# Nanobody design against a bacterial ACT domain

The site on this bacterial ACT domain-containing protein posed a mixed chemical problem. Helices, loops and a strand edge set greasy side chains beside charged ones, so a binder had to cover nonpolar surface while accommodating polar groups that would otherwise be solvated. Everything said here about binding comes from computed structures, not measurements.

Target: MTQFLLSFDTDYRASVLELLRATKGVRLVSAPAADGTVRIEIKAPNLDDETTLLRSVEEIPGVLDVRVQRH

Starting nanobody: QVQLVESGGGLVQAGDSLRLSCAASGRTFGTVTMGWFRQALGKEREFVAVILYSLGKFYYTDSVKGRFTISRDNAKNTVYLQMNSLKPEDTAVYYCARVVSESVDDEDEITSKIYWGQGTQVTVSS

The predicted pose of the binder on its target:
Amino acid sequence: MTQFLLSFDTDYRASVLELLRATKGVRLVSAPAADGTVRIEIKAPNLDDETTLLRSVEEIPGVLDVRVQRH
Amino acid sequence: QVQLVESGGGLVQAGDSLRLSCAASGRTFGTVTMGWFRQALGKEREFVAVILYSLGKFYYTDSVKGRFTISRDNAKNTVYLQMNSLKPEDTAVYYCARVVSESVDDEDEITSKIYWGQGTQVTVSS
């Protein structure tokens, strides 16, 4: 299960969080920080679907950067 | 590099329909998320409708579900917002947005950037 650190423009905080919440297969695993970061998990049945979800998250208006976190 | 031009706004009465258009110019390929945001006087800009390209899914803020429909014409490089059953609370400046994900070719990150249109006013009187 792969976690990602997502950075977003705080001017679009509400929109980003609403769209993340609406995107099936994406789960927030931390509270969003005031500086515009949040950890998410991506759950998909295969690698191709996981890649598609990741790209979709990167495409959300207001998302600045998504980085993989390994643990 | 990408320019967005909105059109179709205006003054209408409650219950009317309007169709907004957003034409994109410049070099664009079909892997681009597009959407509509709005900003009412004294309020923060909020998303209205978004097409997430990679999933091919359409998302709407709750207050417009069932009344607004976003659509896309790839041949014209244009996105539309069909607004039916308009209410006074839909009064706002409507902005087209296009999200482009870019690899920063000399640095350490991939970034996404929002390109905005100039906005078109929609006013719904009771």

Residues are numbered sequentially along each chain, not by an antibody scheme. All mutations were in the binder, and each variant was built from and compared with the current lead.

## 1. T31D and S101R

T31 in CDR1 grazed target E59, and S101 in CDR3 grazed E58 and E59. The variant was predicted to bind much more tightly and became the current lead. R101 lay against E58 and formed a salt bridge with it, while binder T111 gained a hydrogen bond to the target L64 backbone. D31 made no lasting contact, so the arginine was the likelier contributor, though it was not tested alone.

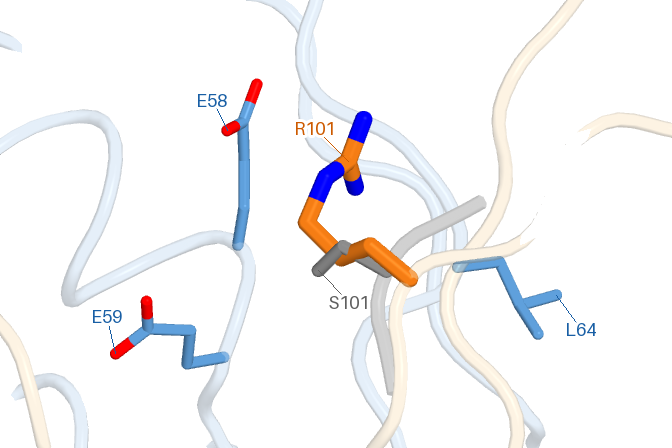
S101R near target E58, E59 and L64, with the old side chain gray, the new one orange and target residues blue. The close-ups each come from a single predicted structure, whose polar contacts are dashed; the discussion ignores those that don't recur across predictions.

## 2. L55H and I114F

L55 in CDR2 packed against target L53 and S56 and made a backbone hydrogen bond to S56. I114 in CDR3 rested on target Y12 and P61. Predicted affinity fell sharply. No reliable pose emerged, leaving it unclear which ring was poorly accommodated.

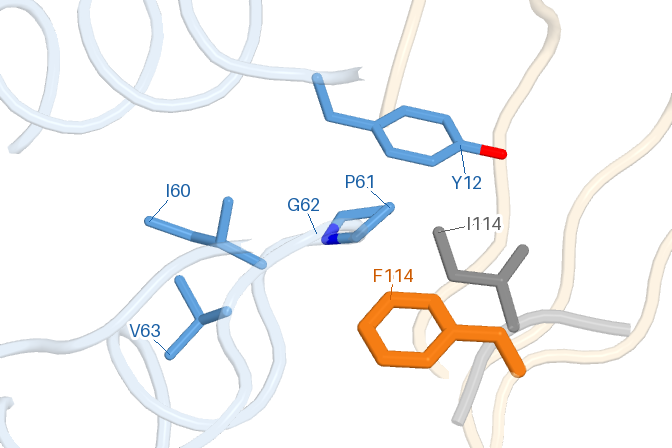
I114F with target Y12 and I60 through V63.

## 3. R101N and T111W

Binder R101 held the salt bridge to target E58, and T111 bonded to the target L64 backbone. This variant ranked lower. N101 only brushed E58 and E59, and W111 found no stable partner. Binder I110 and S112 gained contacts, but these apparently did not offset the losses.

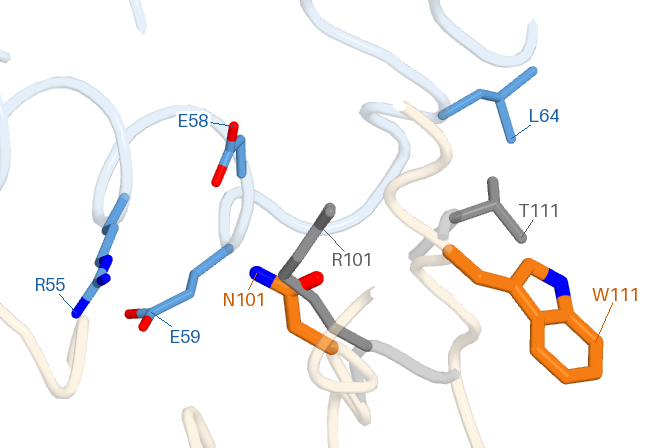
R101N and T111W with target R55, E58, E59 and L64.

## 4. S112E and I114T

In CDR3, S112 hydrogen-bonded to the backbone of target E58 and L64, while I114 covered Y12 and P61. The modelled interface deteriorated badly. E112 lost those bonds and brought its negative charge close to E58, and the smaller T114 scarcely reached P61. Both repulsion and lost nonpolar packing probably contributed.

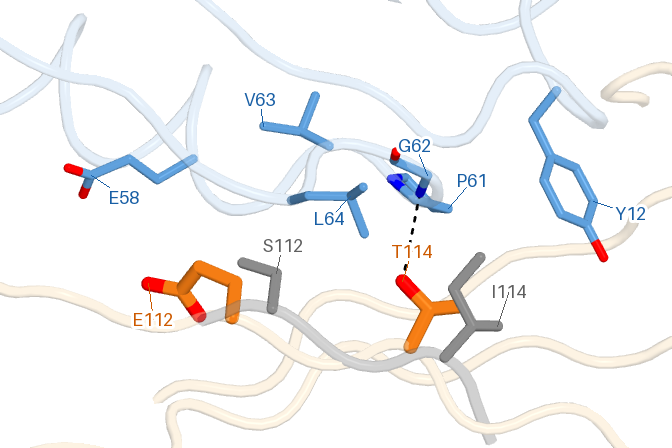
S112E and I114T with target Y12, E58 and P61 through L64.

## 5. V99I and R101I

V99 in CDR3 sat against target E59 and P61, and R101 paired with E58. The two isoleucines were expected to hurt considerably. No dependable pose was found, so the contacts offered no explanation.

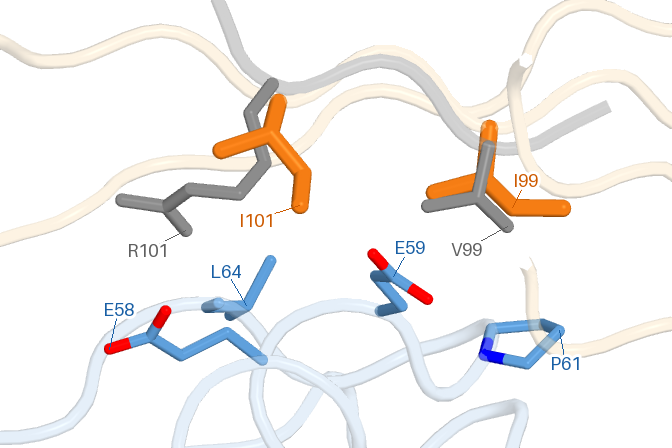
V99I and R101I with target E58, E59, P61 and L64.

## 6. Y59W and S112N

Y59 in CDR2 lay on target L19 and A22, and S112 bonded to the backbone of E58 and L64. The variant ranked far lower, and its placement on the target was uncertain. Both replacements were larger, so crowding was a possible but unconfirmed cause.

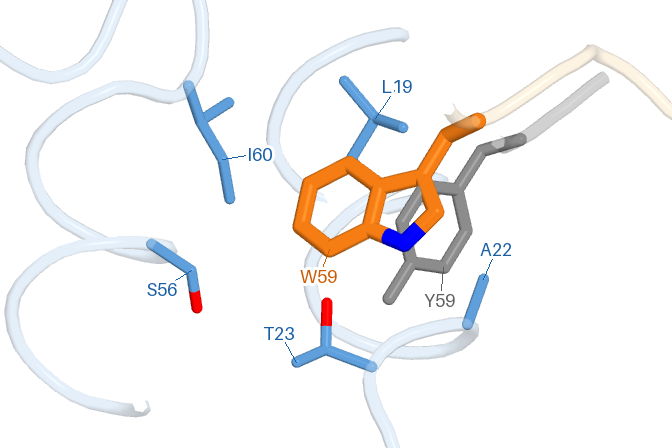
Y59W with target L19, A22, T23, S56 and I60.

## 7. L52F and Y53G

In CDR2, L52 touched target I60, and Y53 made a backbone hydrogen bond to E59. Binding was predicted to be much weaker. F52 reached both S56 and I60, but G53 lost the bond to E59, and binder L55 lost its bond to S56. The bulky ring or the flexible glycine may have shifted the loop.

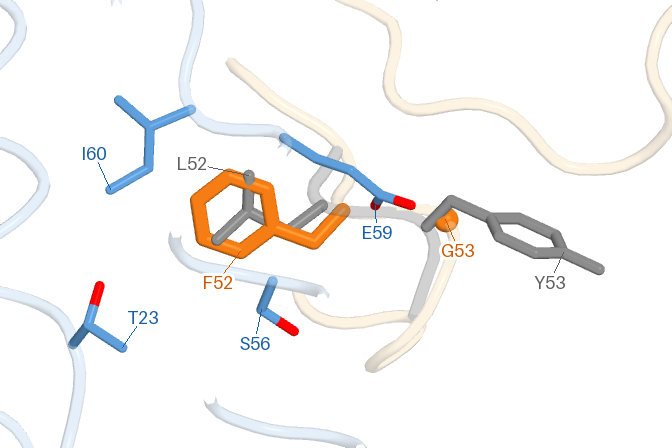
L52F and Y53G with target T23, S56, E59 and I60.

## 8. L52S and L55Y

Binder L52 contacted target I60, while L55 lay along target L53 and S56. Predicted affinity decreased steeply. S52 no longer reached I60, and Y55 packed against T52, L53 and S56 without the backbone hydrogen bond. Uncovering the nonpolar I60 was a plausible cost.

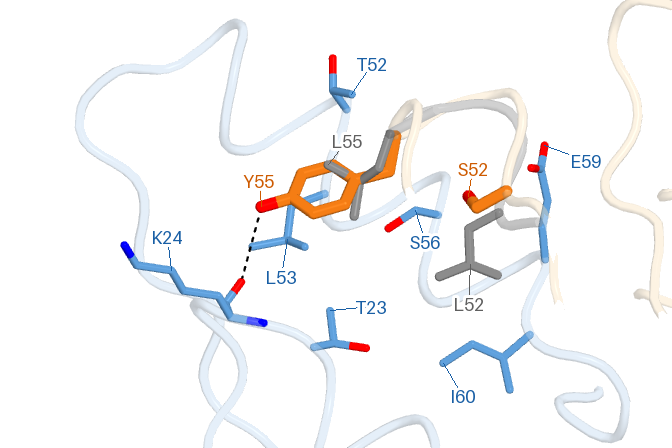
L52S and L55Y with target T23, K24, T52, L53, S56, E59 and I60.

## 9. S54K and R101T

S54 in CDR2 touched target R55 and S56 and hydrogen-bonded to E59 through both side chain and backbone. R101 paired with E58. The variant was predicted to bind more weakly. K54 formed a salt bridge with E59 but lost the backbone bond, and T101 contacted E59 instead of E58. Binder L55, T111 and I114 also lost contacts, which may have outweighed the new ion pair.

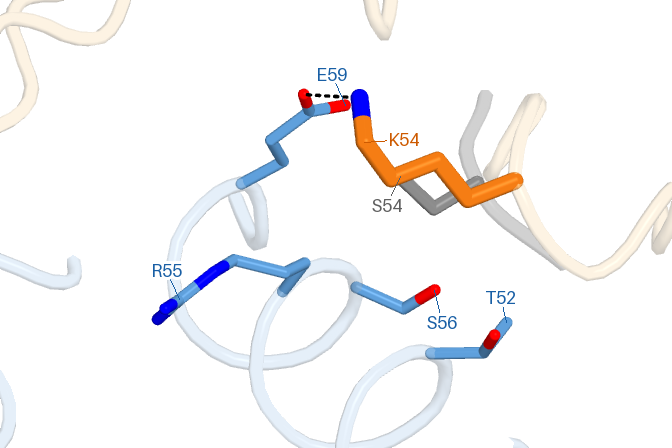
S54K with target T52, R55, S56 and E59.

## 10. L52I and L55T

Binder L52 rested on target I60, and L55 contacted target L53 and S56. The modelled interface improved, and this variant became the current lead. I52 packed against S56, E59 and I60, whereas T55 only skimmed the helix. Binder S54 gained a hydrogen bond to the S56 backbone, and framework D62 a backbone bond to target E18. The branched pair may have seated CDR2 better, though neither mutation was tested alone.

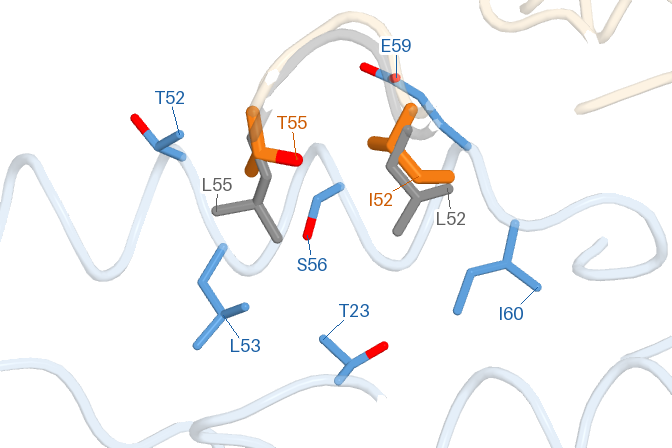
L52I and L55T with target T23, T52, L53, S56, E59 and I60.

## 11. S54A and I114E

Binder S54 hydrogen-bonded to target S56 and E59, and I114 covered Y12 and P61. The variant ranked lower than the new lead. Lacking a hydroxyl, A54 kept only its backbone bond to E59, along with packing on R55 and S56. E114 touched P61 and bonded to the G62 backbone but left Y12, suggesting that a carboxylate suited this nonpolar patch poorly.

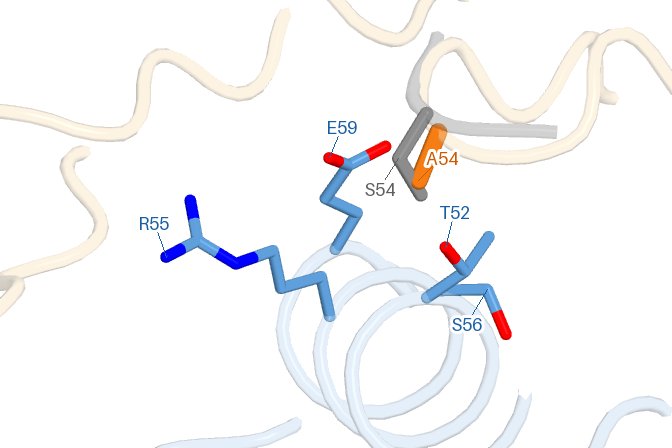
S54A with target T52, R55, S56 and E59.

## 12. M34V and I114E

M34 in CDR1 had no regular target contact, while I114 lay on target Y12 and P61. Predicted affinity dropped greatly, and no trustworthy pose was obtained. Position 34 usually faces the nanobody core, so valine may have disturbed CDR1's support, adding to any cost of E114.

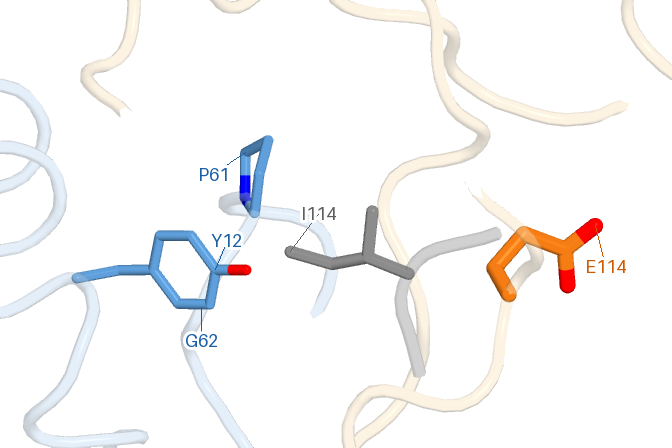
I114E, overlaid on the lead's pose, with target Y12, P61 and G62.

## 13. R101F and I114H

In this lead, R101 packed against target E58 without a salt bridge, and I114 spanned Y12 and P61. The pair was expected to hurt substantially. F101 lay on E58 and E59, and H114 traded Y12 for hydrogen bonds to the G62 and V63 backbone. Binder F47, V50 and D62 lost contacts, suggesting that the rings shifted the wider interface.

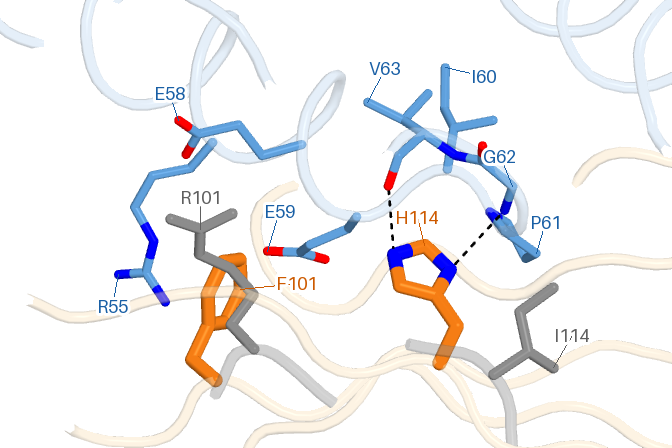
R101F and I114H with target R55 and E58 through V63.

## 14. T33G and E109T

T33 in CDR1 hydrogen-bonded to target E59, and E109 in CDR3 formed a salt bridge with R67. The variant ranked far lower. Its pose was too uncertain to interpret, although neither replacement could have supplied the original side-chain interaction.

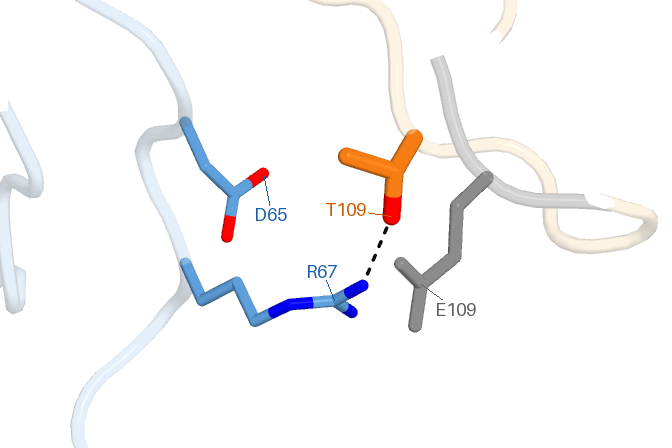
E109T with target D65 and R67.

## 15. V99P and I110E

Binder V99 touched target E59 and P61, while I110 grazed L64 and D65. Predicted affinity was essentially unchanged, and the lead was kept. P99 still packed against P61 and E110 remained peripheral, which probably explained the tolerance.

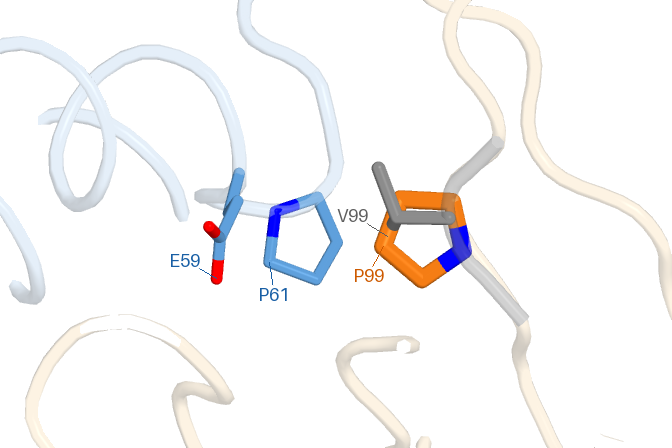
V99P with target E59 and P61.

## 16. R101Q and E109T

Binder R101 leaned on target E58, and E109 paired with R67. The variant ranked about level with the lead and was not carried forward. Q101 and T109 only brushed those partners, so neither charge appeared essential in this lead. That made T33G the likelier cause of the drop in variant 14.

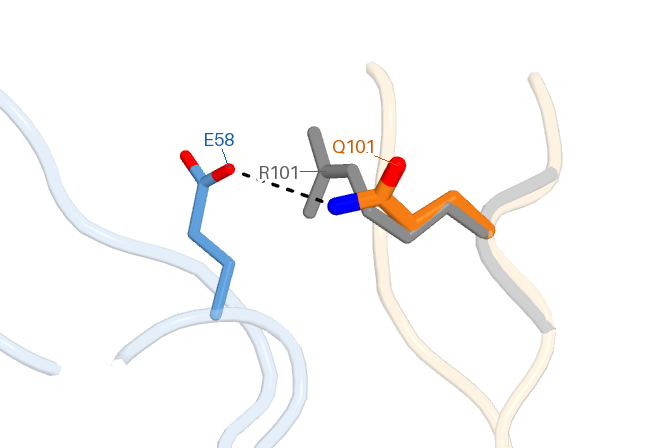
R101Q with target E58.

## 17. S54R and E109R

Binder S54 bonded to target S56 and E59, and E109 paired with R67. The modelled interface was neither better nor worse, so the lead stayed. R54 formed a salt bridge with E59 and, unlike K54, kept the backbone bond. R109 paired with target D65. The arginines also approached target R55 and R67, respectively, so repulsion may have cancelled any gain.

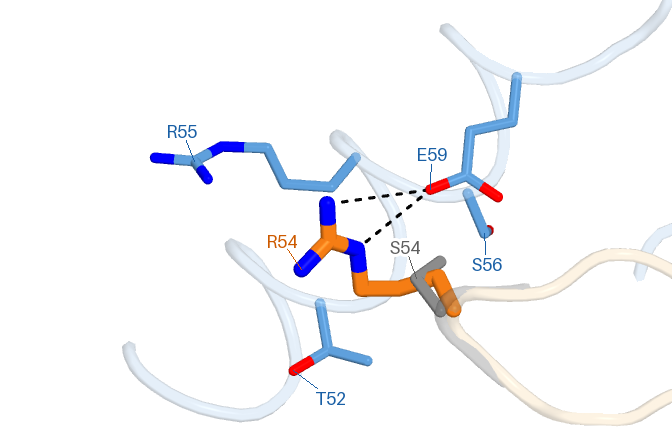
S54R with target T52, R55, S56 and E59.

## The resulting design

Variant 10 was the best overall. It carried T31D, L52I, L55T and S101R, had a confidently modelled interface, and was predicted to bind much more tightly than the starting nanobody.

Final sequence: QVQLVESGGGLVQAGDSLRLSCAASGRTFGDVTMGWFRQALGKEREFVAVIIYSTGKFYYTDSVKGRFTISRDNAKNTVYLQMNSLKPEDTAVYYCARVVRESVDDEDEITSKIYWGQGTQVTVSS

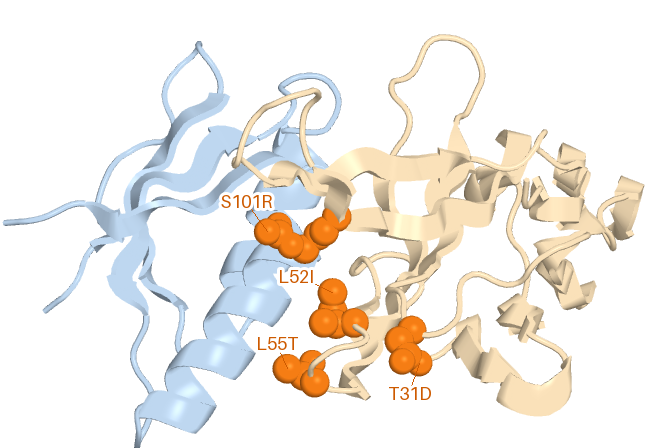
The final complex, with the target pale blue, the binder pale orange and side chains that differ from the start as orange spheres.

## What the target wants from a binder

The predictions favored nonpolar cover for target Y12 and P61, supplied by binder F37, V50, V99, I114 and W116, and for target L19, supplied by F47 and Y59. Every variant replacing I114 ranked lower, although each carried a second mutation.

Along the helix bearing target E58 and E59, they favored small hydrogen-bonding side chains at binder positions 33 and 112, serine or arginine at 54, and preserved backbone bonds from 53, 54 and 112. Beside target I60, isoleucine at 52 did best, paired with threonine at 55. A long polar side chain, arginine or glutamine, suited position 101, while 109 and 110 appeared tolerant.

The predictions argued against rings at binder positions 52, 55, 101 and 114, an acid at 112 facing target E58, and trading nonpolar packing or backbone hydrogen bonds for new polar side-chain contacts.